A minibinder against a HigB family toxin

The binder covers a stretch of β-sheet and its adjoining turns on a HigB family toxin, from a type II toxin-antitoxin system of Betaproteobacteria. Aliphatic side chains form the middle of this surface, with charged and polar groups around the rim. The binder is a helical protein of 93 residues. Every structure and binding outcome described here comes from prediction, and none has been measured.

Target sequence: MRLIGRDKLKHPSPEALAWLTKWTAEVLVAQWKGPDDVFLQFPKAKVSQTGNFLFMVEDQQLELSLIVAFPQGIVLVNDLREILKNGS

Starting binder sequence: GEEEELLGETEEDRIYRELEKKRGAIRRSSREIKRLAREYDEAYAAGSPEAKRAREELIAALKRSSSDMKELAKKFGGLEKHFFAFVALLLNA

The predicted pose of the binder on its target:
Amino acid sequence: MRLIGRDKLKHPSPEALAWLTKWTAEVLVAQWKGPDDVFLQFPKAKVSQTGNFLFMVEDQQLELSLIVAFPQGIVLVNDLREILKNGS
Amino acid sequence: GEEEELLGETEEDRIYRELEKKRGAIRRSSREIKRLAREYDEAYAAGSPEAKRAREELIAALKRSSSDMKELAKKFGGLEKHFFAFVALLLNA
């Protein structure tokens, strides 16, 4: 996939940054033909009400949001935001 | 009739034919998305204040494409999982 909007992949936590770096490498070599390919590679991924793909950055209470153009092979990083979870 | 002479036609063949009718619009949308992605990357790398606007335009184009693809997919019922593969083939042909 072509990954764009990497400017959003910033976080002060070294653990979060390491996860995002590994995730980036996996996406760059991925060939997602449709939503099912995303879920096969990332079984915990979800889809928002607006059709965005949502990834939990484990142990960091962070949510990574994507917009994916499957026919064009493009992934836009939409947002990386902290979420309030207790005991997840 | 003529449709009977085409008795080998699968739902996949019908889907591909319907997508071919939309080929021009799908290709224009794809070129627009690729152009906007380049413009965003270049504006961001340059530290340009236009990067915010370029990103918003790209998001809008991506959402419009997603909405159009949903409308097309509705016409194909249970074959939605093959839909994206056929659109990718159409764009690469």
């Amino acid at each position: 996939m072509r990954l764009i909007g990497r400017d959003k992949l910033k976080h002060p936590s070294p653990e979060a940054l390491a996860w995002l770096t590994k995730w980036t490498a996996e996406v760059l070599v991925a060939q997602w033909k449709g939503p099912d390919d995303v879920f096969l590679q990332f079984p915990k991924a979800k889809v928002s009400q607006t059709g965005n793909f949502l990834f939990m950055v484990e142990d960091q209470q962070l949510e990574l949001s994507l917009i994916v153009a499957f026919p064009q092979g493009i992934v836009l990083v939409n947002d990386l935001r902290e979420i309030l979870k207790n005991g997840s | 009739g003529e449709e009977e002479e085409l008795l080998g036609e699968t739902e996949e063949d019908r889907i591909y034919r319907e997508l071919e009718k939309k080929r021009g619009a799908i290709r224009r949308s794809s070129r627009e998305i690729k152009r906007l992605a380049r413009e965003y990357d270049e504006a961001y790398a340059a530290g340009s204040p236009e990067a915010k606007r370029a990103r918003e335009e790209l998001i809008a184009a991506l959402k419009r494409s997603s909405s159009d693809m949903k409308e097309l997919a509705k016409k194909f019922g249970g074959l939605e999982k093959h839909f994206f593969a056929f659109v990718a083939l159409l764009l690469n042909a």

At the outset, Leu58, Ile59 and Leu62 of binder helix 3 cover the patch formed by target Ile67 and Leu76. Helix 2 runs from target Gln72 to target Arg2 and Asp7, and helix 4 lies against target Pro35 and Pro71. Residues belong to the binder unless assigned to the target. Each variant is made from, and compared with, the best design so far, called the reference.

The first variant combines Arg38Tyr and Ile59Trp, and its predicted affinity is far lower. Arg38 of helix 2 only grazes target Arg2, whereas Ile59 rests on target Ile67 and Leu76. An indole may be too bulky for that seat, but the variant has no reliable bound structure in which to check this.

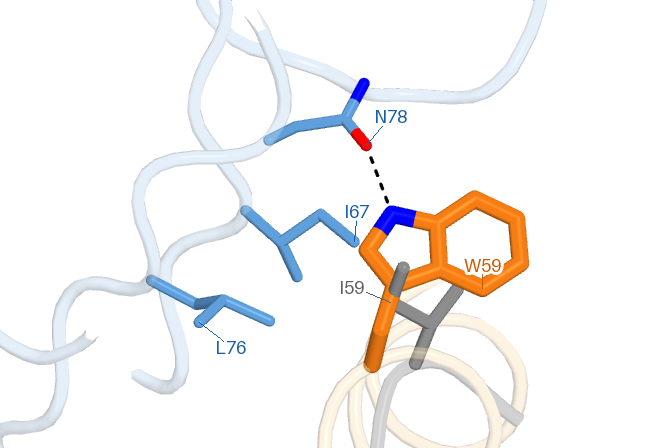
Ile59Trp by target Ile67, Leu76 and Asn78, with the old side chain gray, the new one orange and target residues blue. Only one of the repeated predictions is pictured each time, with dashes for its possible hydrogen bonds; the text counts only contacts that most of the models share.

With Asp41Glu and Lys63Tyr, predicted binding is improved. On helix 2, glutamate keeps the salt bridge to target Arg2 and, being one methylene longer, also meets target Ile4. On helix 3, a lysine with no steady partner gives way to a tyrosine that hydrogen-bonds to target Asn52 and lies against target Ile67. Either could account for the gain, and both enter the reference.

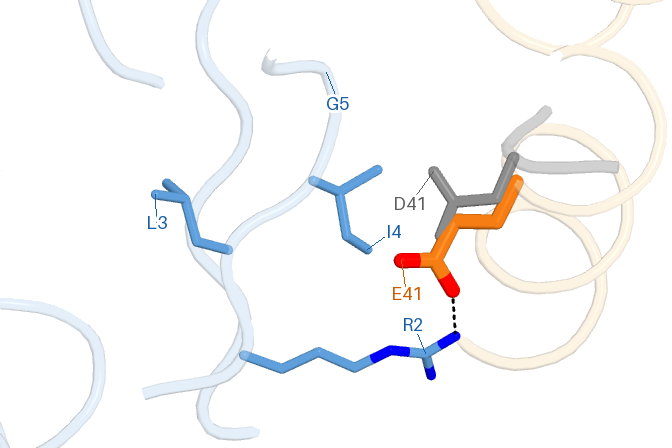
Asp41Glu beside target Arg2 and Ile4.

Ser30His, in helix 2, lowers predicted affinity. Histidine touches target Gln72 as serine does, and Ser65 gains a hydrogen bond to the same glutamine, so the contacts do not explain the loss.

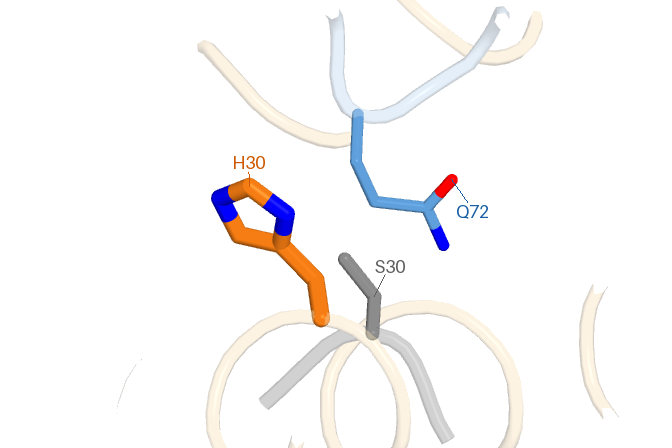
Ser30His beside target Gln72.

A variant carrying Ala37Ser and Leu62Phe is less likely to bind, by the model. Position 37 of helix 2 stays on target Ile4, now bringing a hydroxyl to a nonpolar neighbor. Phe62 spreads beyond target Ile67 and Leu76 to target Val68, Ala69 and Ile74, while Phe84 loses target Pro71. The larger ring may shift the binder, or the hydroxyl may be costly to bury.

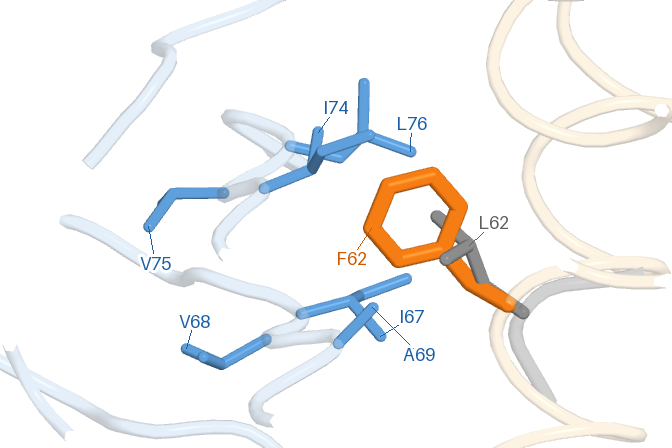
Leu62Phe among target Ile67, Ala69, Ile74 and Leu76.

Ile33Leu with Phe84Met leaves predicted binding essentially unchanged. Leu33 in helix 2 sits more fully against target Gln72, while Met84 in helix 4 keeps target Pro71 but gives up target Pro35. The effects may cancel or both be small, and neither substitution is kept.

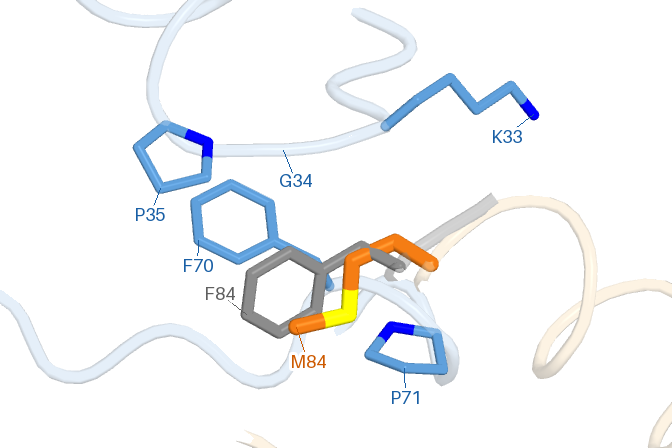
Phe84Met near target Pro35, Phe70 and Pro71.

Predicted affinity is higher with Leu58Phe. Leucine at this helix 3 position reaches only target Leu76, whereas the ring spans target Leu76 and Ile4, plausibly covering the nonpolar face of the sheet more completely. Elsewhere, Ser30 gains a hydrogen bond to target Gln72, and Tyr40 loses contact with target Gly5. This variant becomes the reference.

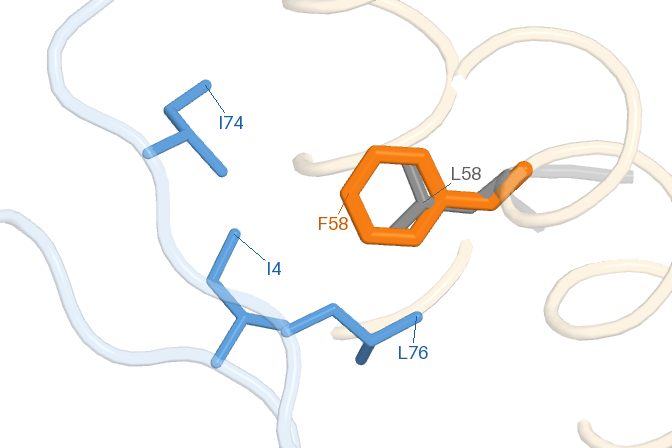
Leu58Phe over target Ile4, Ile74 and Leu76.

Lys81Arg makes no appreciable difference to predicted binding. The exchange preserves the charge at a helix 4 position where neither side chain steadily engages the target, and lysine stays.

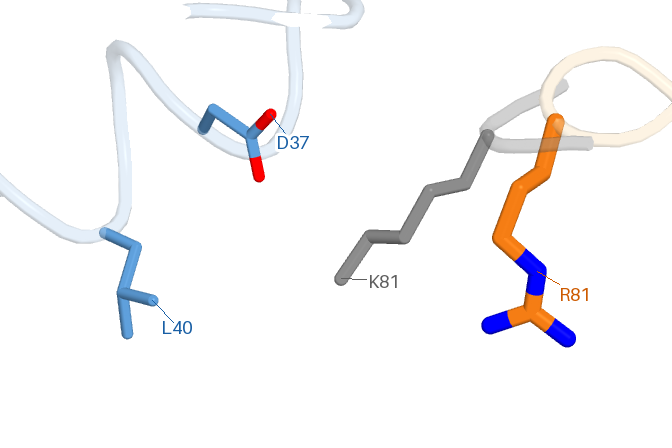
Lys81Arg with target Asp37 and Leu40.

When Phe84Tyr and Leu91Phe are made together in helix 4, predicted affinity stays about level. Tyr84 keeps target Pro35 but trades target Phe70 and Pro71 for target Lys33 and Gly34. Phe91 loses the leucine's contact with target Pro71, and Ala88 picks up target Lys33. The helix seems to exchange one foothold for another, and the reference stands.

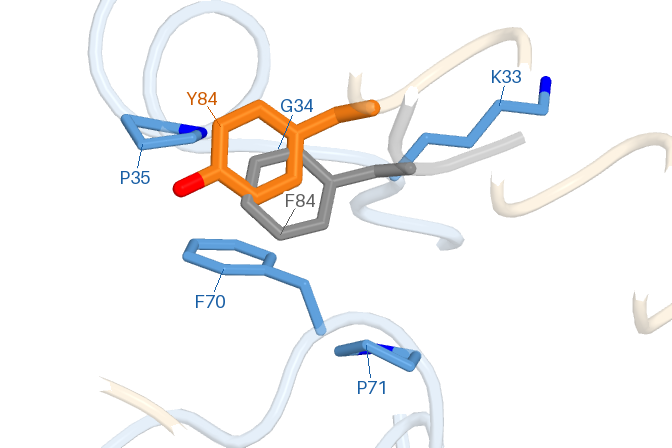
Phe84Tyr among target Lys33, Gly34, Pro35, Phe70 and Pro71.

Ser30His, now made alongside Phe58, reduces predicted binding. Both serine and histidine touch and hydrogen-bond to target Gln72, so the imidazole adds no new partner. Phe84 meanwhile loses target Pro71, which may reflect a small displacement by the larger residue.

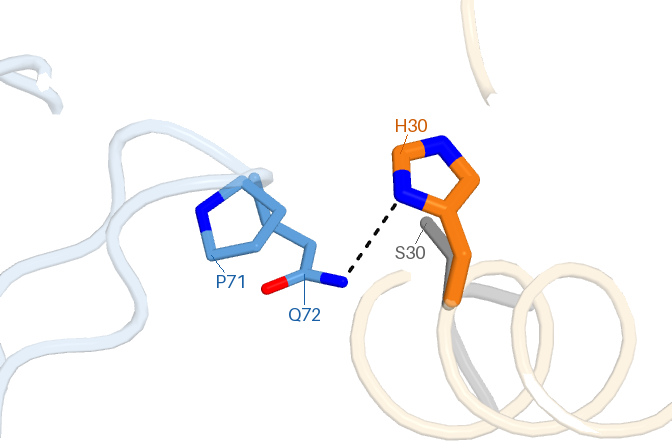
Ser30His near target Pro71 and Gln72.

Tyr40Asn and Tyr63Phe yield a variant far less likely to bind, by the model. In the reference, Tyr40 of helix 2 covers target Ile4 and Tyr63 hydrogen-bonds to target Asn52. The substitutions remove the ring of the first and the hydroxyl of the second. No dependable complex is predicted, and the two costs cannot be separated.

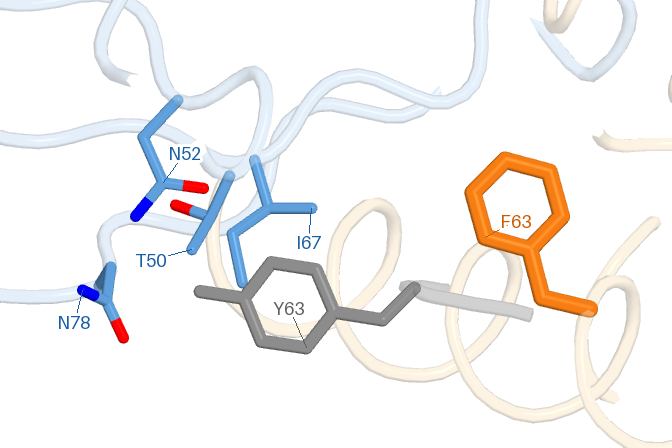
Tyr63Phe, laid onto the reference pose, with target Thr50, Asn52, Ile67 and Asn78.

Predicted binding is effectively unchanged by Ala85Glu in helix 4. A carboxylate could in principle pair with target Lys33, but glutamate only brushes that residue, as alanine does. It is not retained.

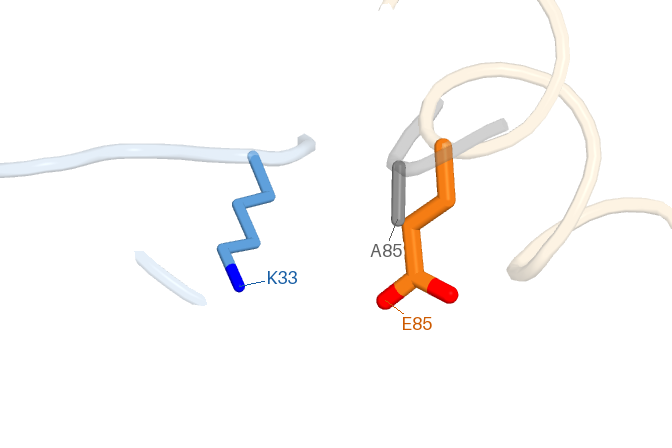
Ala85Glu near target Lys33.

The combination of Tyr40Phe, Ile59Leu and Leu62Ser lowers predicted affinity sharply. It takes the hydroxyl from the ring on target Ile4 and alters two side chains that cover target Ile67 and Leu76. Placing a small polar serine over that patch is a plausible cause, although the model settles on no clear binding mode and any of the three may contribute.

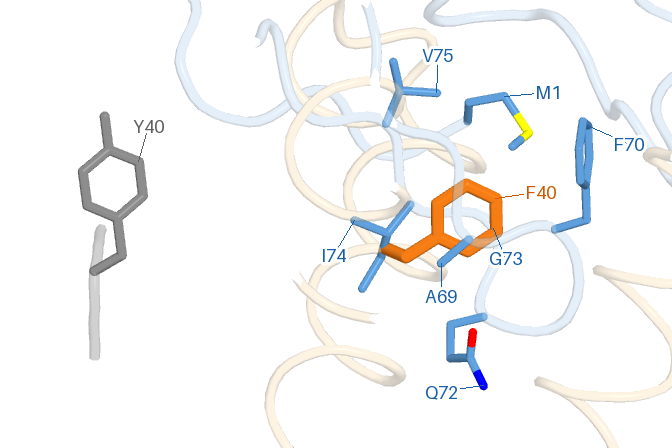
Tyr40Phe, laid onto the reference pose, with target Met1, Phe70, Gln72 and Ile74.

For Ser30Gln with Leu91Ala, predicted binding is greatly reduced. Gln30 still touches target Gln72 but lacks the serine's hydrogen bond, and Ala91 scarcely reaches target Pro71. Phe84 also leaves target Phe70 and Pro71, while Lys81 meets target Asp36. Together the substitutions appear to loosen the hold on the target's Phe70 to Gln72 turn from two sides.

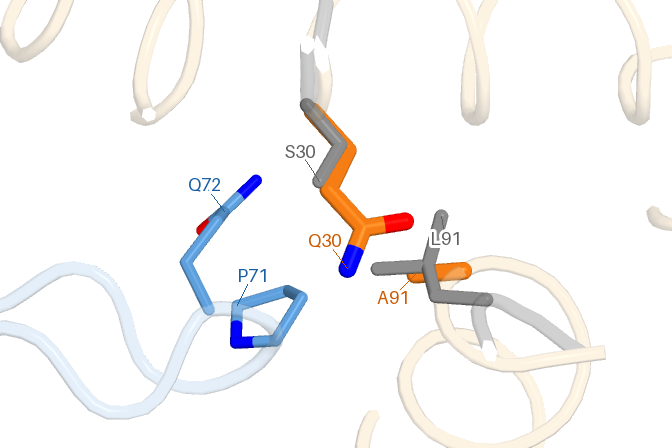
Ser30Gln and Leu91Ala around target Pro71 and Gln72.

Ser65Gln, Lys70Gln and Phe84Tyr together raise predicted affinity. The two helix 3 positions have no steady partner in the reference. Gln65 now lies against target Pro71 and hydrogen-bonds to target Gln72, while Gln70 only skims target Gly51. Tyr84 keeps target Pro35 and Phe70, exchanging target Pro71 for target Lys33 and Gly34. The longer reach of Gln65 is an attractive explanation, though it is not isolated. All three pass into the reference.

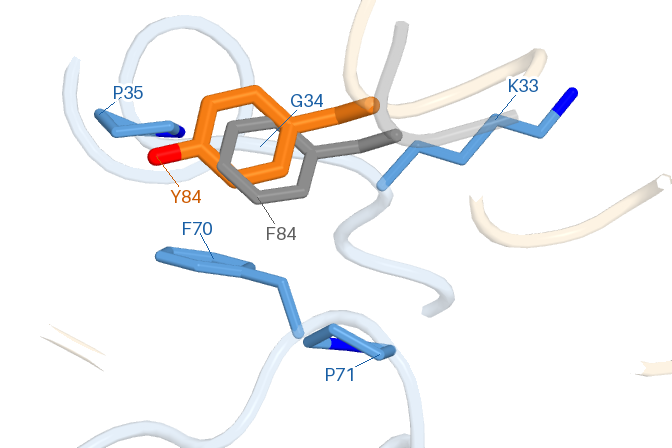
Phe84Tyr with target Lys33, Gly34, Pro35, Phe70 and Pro71.

Tyr40Met alone makes the design far less likely to bind, by the model. Tyrosine lies on target Ile4, and with methionine no credible complex emerges. Hydrophobicity alone seems insufficient here, so the flat ring, its hydroxyl or both probably matter.

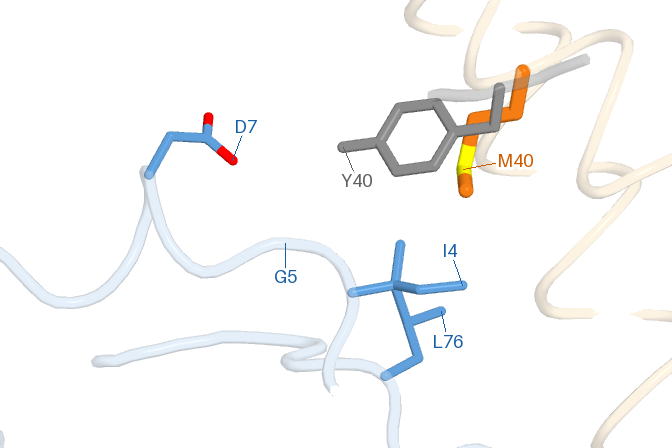
Tyr40Met by target Ile4, Gly5, Asp7 and Leu76.

The reversions Phe58Leu and Tyr84Phe give lower predicted affinity. Leu58 retains target Leu76 but no longer reaches target Ile4, and Phe84 loses target Lys33. This agrees with the earlier benefit of Phe58 alone, although position 84 may share in the loss.

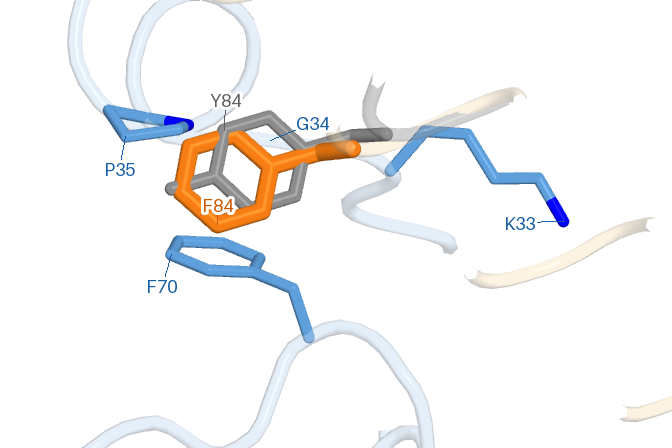
Tyr84Phe beside target Lys33, Gly34, Pro35 and Phe70.

Pairing Ser30His with Met69His improves predicted binding. His30 preserves the hydrogen bond to target Gln72, and His69 of helix 3 rests on target Pro71, which methionine hardly reaches. Tyr84 gains contact with that proline as Gln65 and Leu91 withdraw from it, and Lys34 leaves target Gln72. Rings often stack well on proline, and Ser30His alone was twice unfavorable, so His69 is the likelier source of the gain. The background has changed, however, and the histidines may cooperate. Both join the reference.

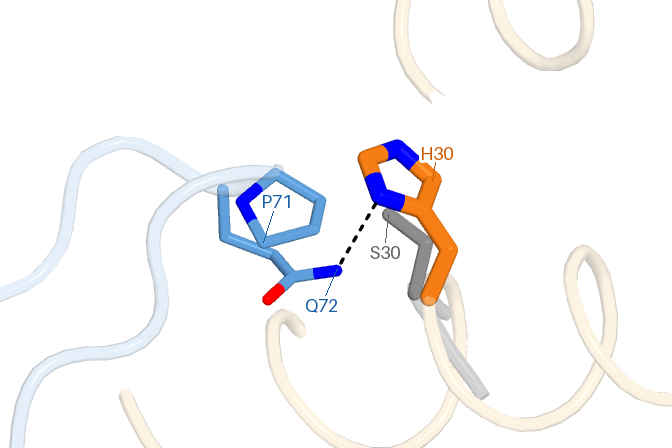
Ser30His with target Pro71 and Gln72.

Predicted affinity is much lower with Ile59Tyr, Gln65Phe and Leu91Val. Phenylalanine cannot supply the glutamine's hydrogen bond to target Gln72, and tyrosine may crowd target Ile67 and Leu76, as proposed for tryptophan. Leu91 has little contact with target Pro71 left to lose. Without a trustworthy bound structure, these remain inferences.

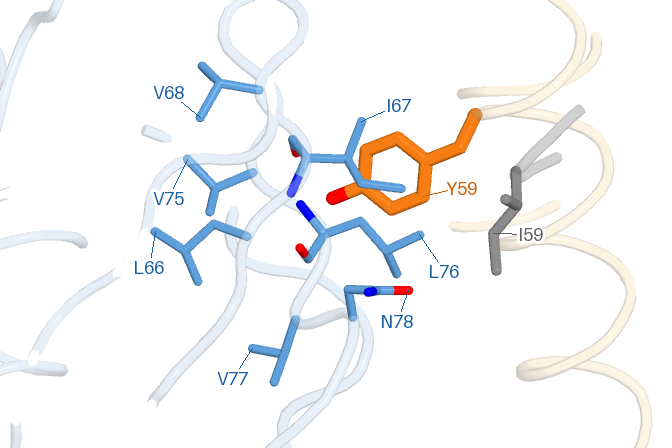
Ile59Tyr, laid onto the reference pose, with target Ile67, Leu76 and Asn78.

Ala37Met, Tyr44His and His69Met together reduce predicted binding. Met37 lies against target Arg2, Ile4 and Ile74, which alanine only grazes, and His44 in helix 2 keeps the tyrosine's contact with target Asp7. Met69 and Tyr84 fall away from target Pro71 as Gln65 and Leu91 return to it. The result fits a useful role for His69, though crowding at position 37 or the smaller ring at 44 could also be responsible.

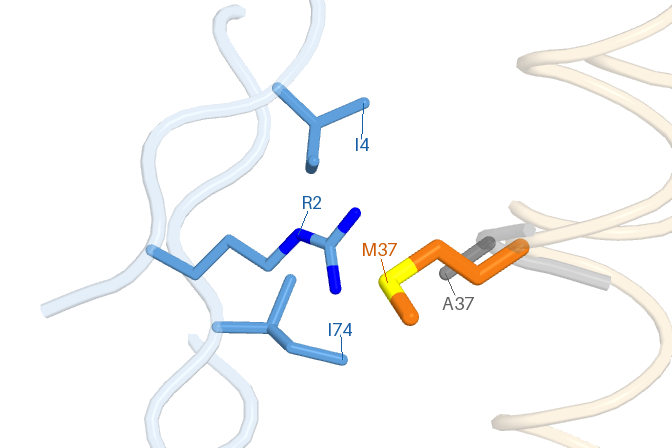
Ala37Met among target Arg2, Ile4 and Ile74.

The best design overall carries Ser30His, Asp41Glu, Leu58Phe, Lys63Tyr, Ser65Gln, Met69His, Lys70Gln and Phe84Tyr. Its predicted affinity is far higher than that of the starting binder, and its interface is modelled with confidence.

Final binder sequence: GEEEELLGETEEDRIYRELEKKRGAIRRSHREIKRLAREYEEAYAAGSPEAKRAREEFIAALYRQSSDHQELAKKFGGLEKHFYAFVALLLNA

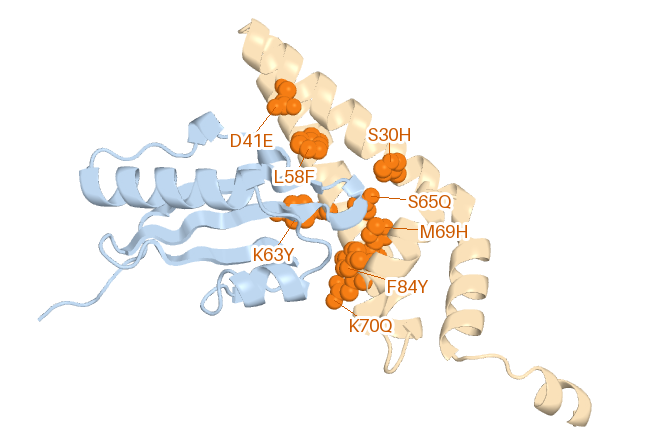
The final complex, with the target pale blue, the binder pale orange and side chains that differ from the start as orange spheres.

The predictions favor a binder that covers target Ile4, Ile67 and Leu76 with closely fitted side chains: tyrosine at 40, phenylalanine at 58, and the aliphatic Ile59 and Leu62. Single substitutions support the first two, while the others rest on combined changes. At the rim, the favored designs offer Glu41 to target Arg2, Tyr63 to target Asn52, and hydrogen-bonding groups at 30 and 65 to target Gln72. They also set rings at 69 and 84 against target Pro71, with the latter extending to target Pro35 and Phe70.

The predictions disfavor variants that replace Tyr40, put large aromatic residues at 59 or 62, place serine at 62, or weaken several contacts around target Pro71 and Gln72 at once. Histidine at 30 is favored only in a design that also has His69, and the charged substitutions tried at peripheral positions 81 and 85 bring no predicted benefit.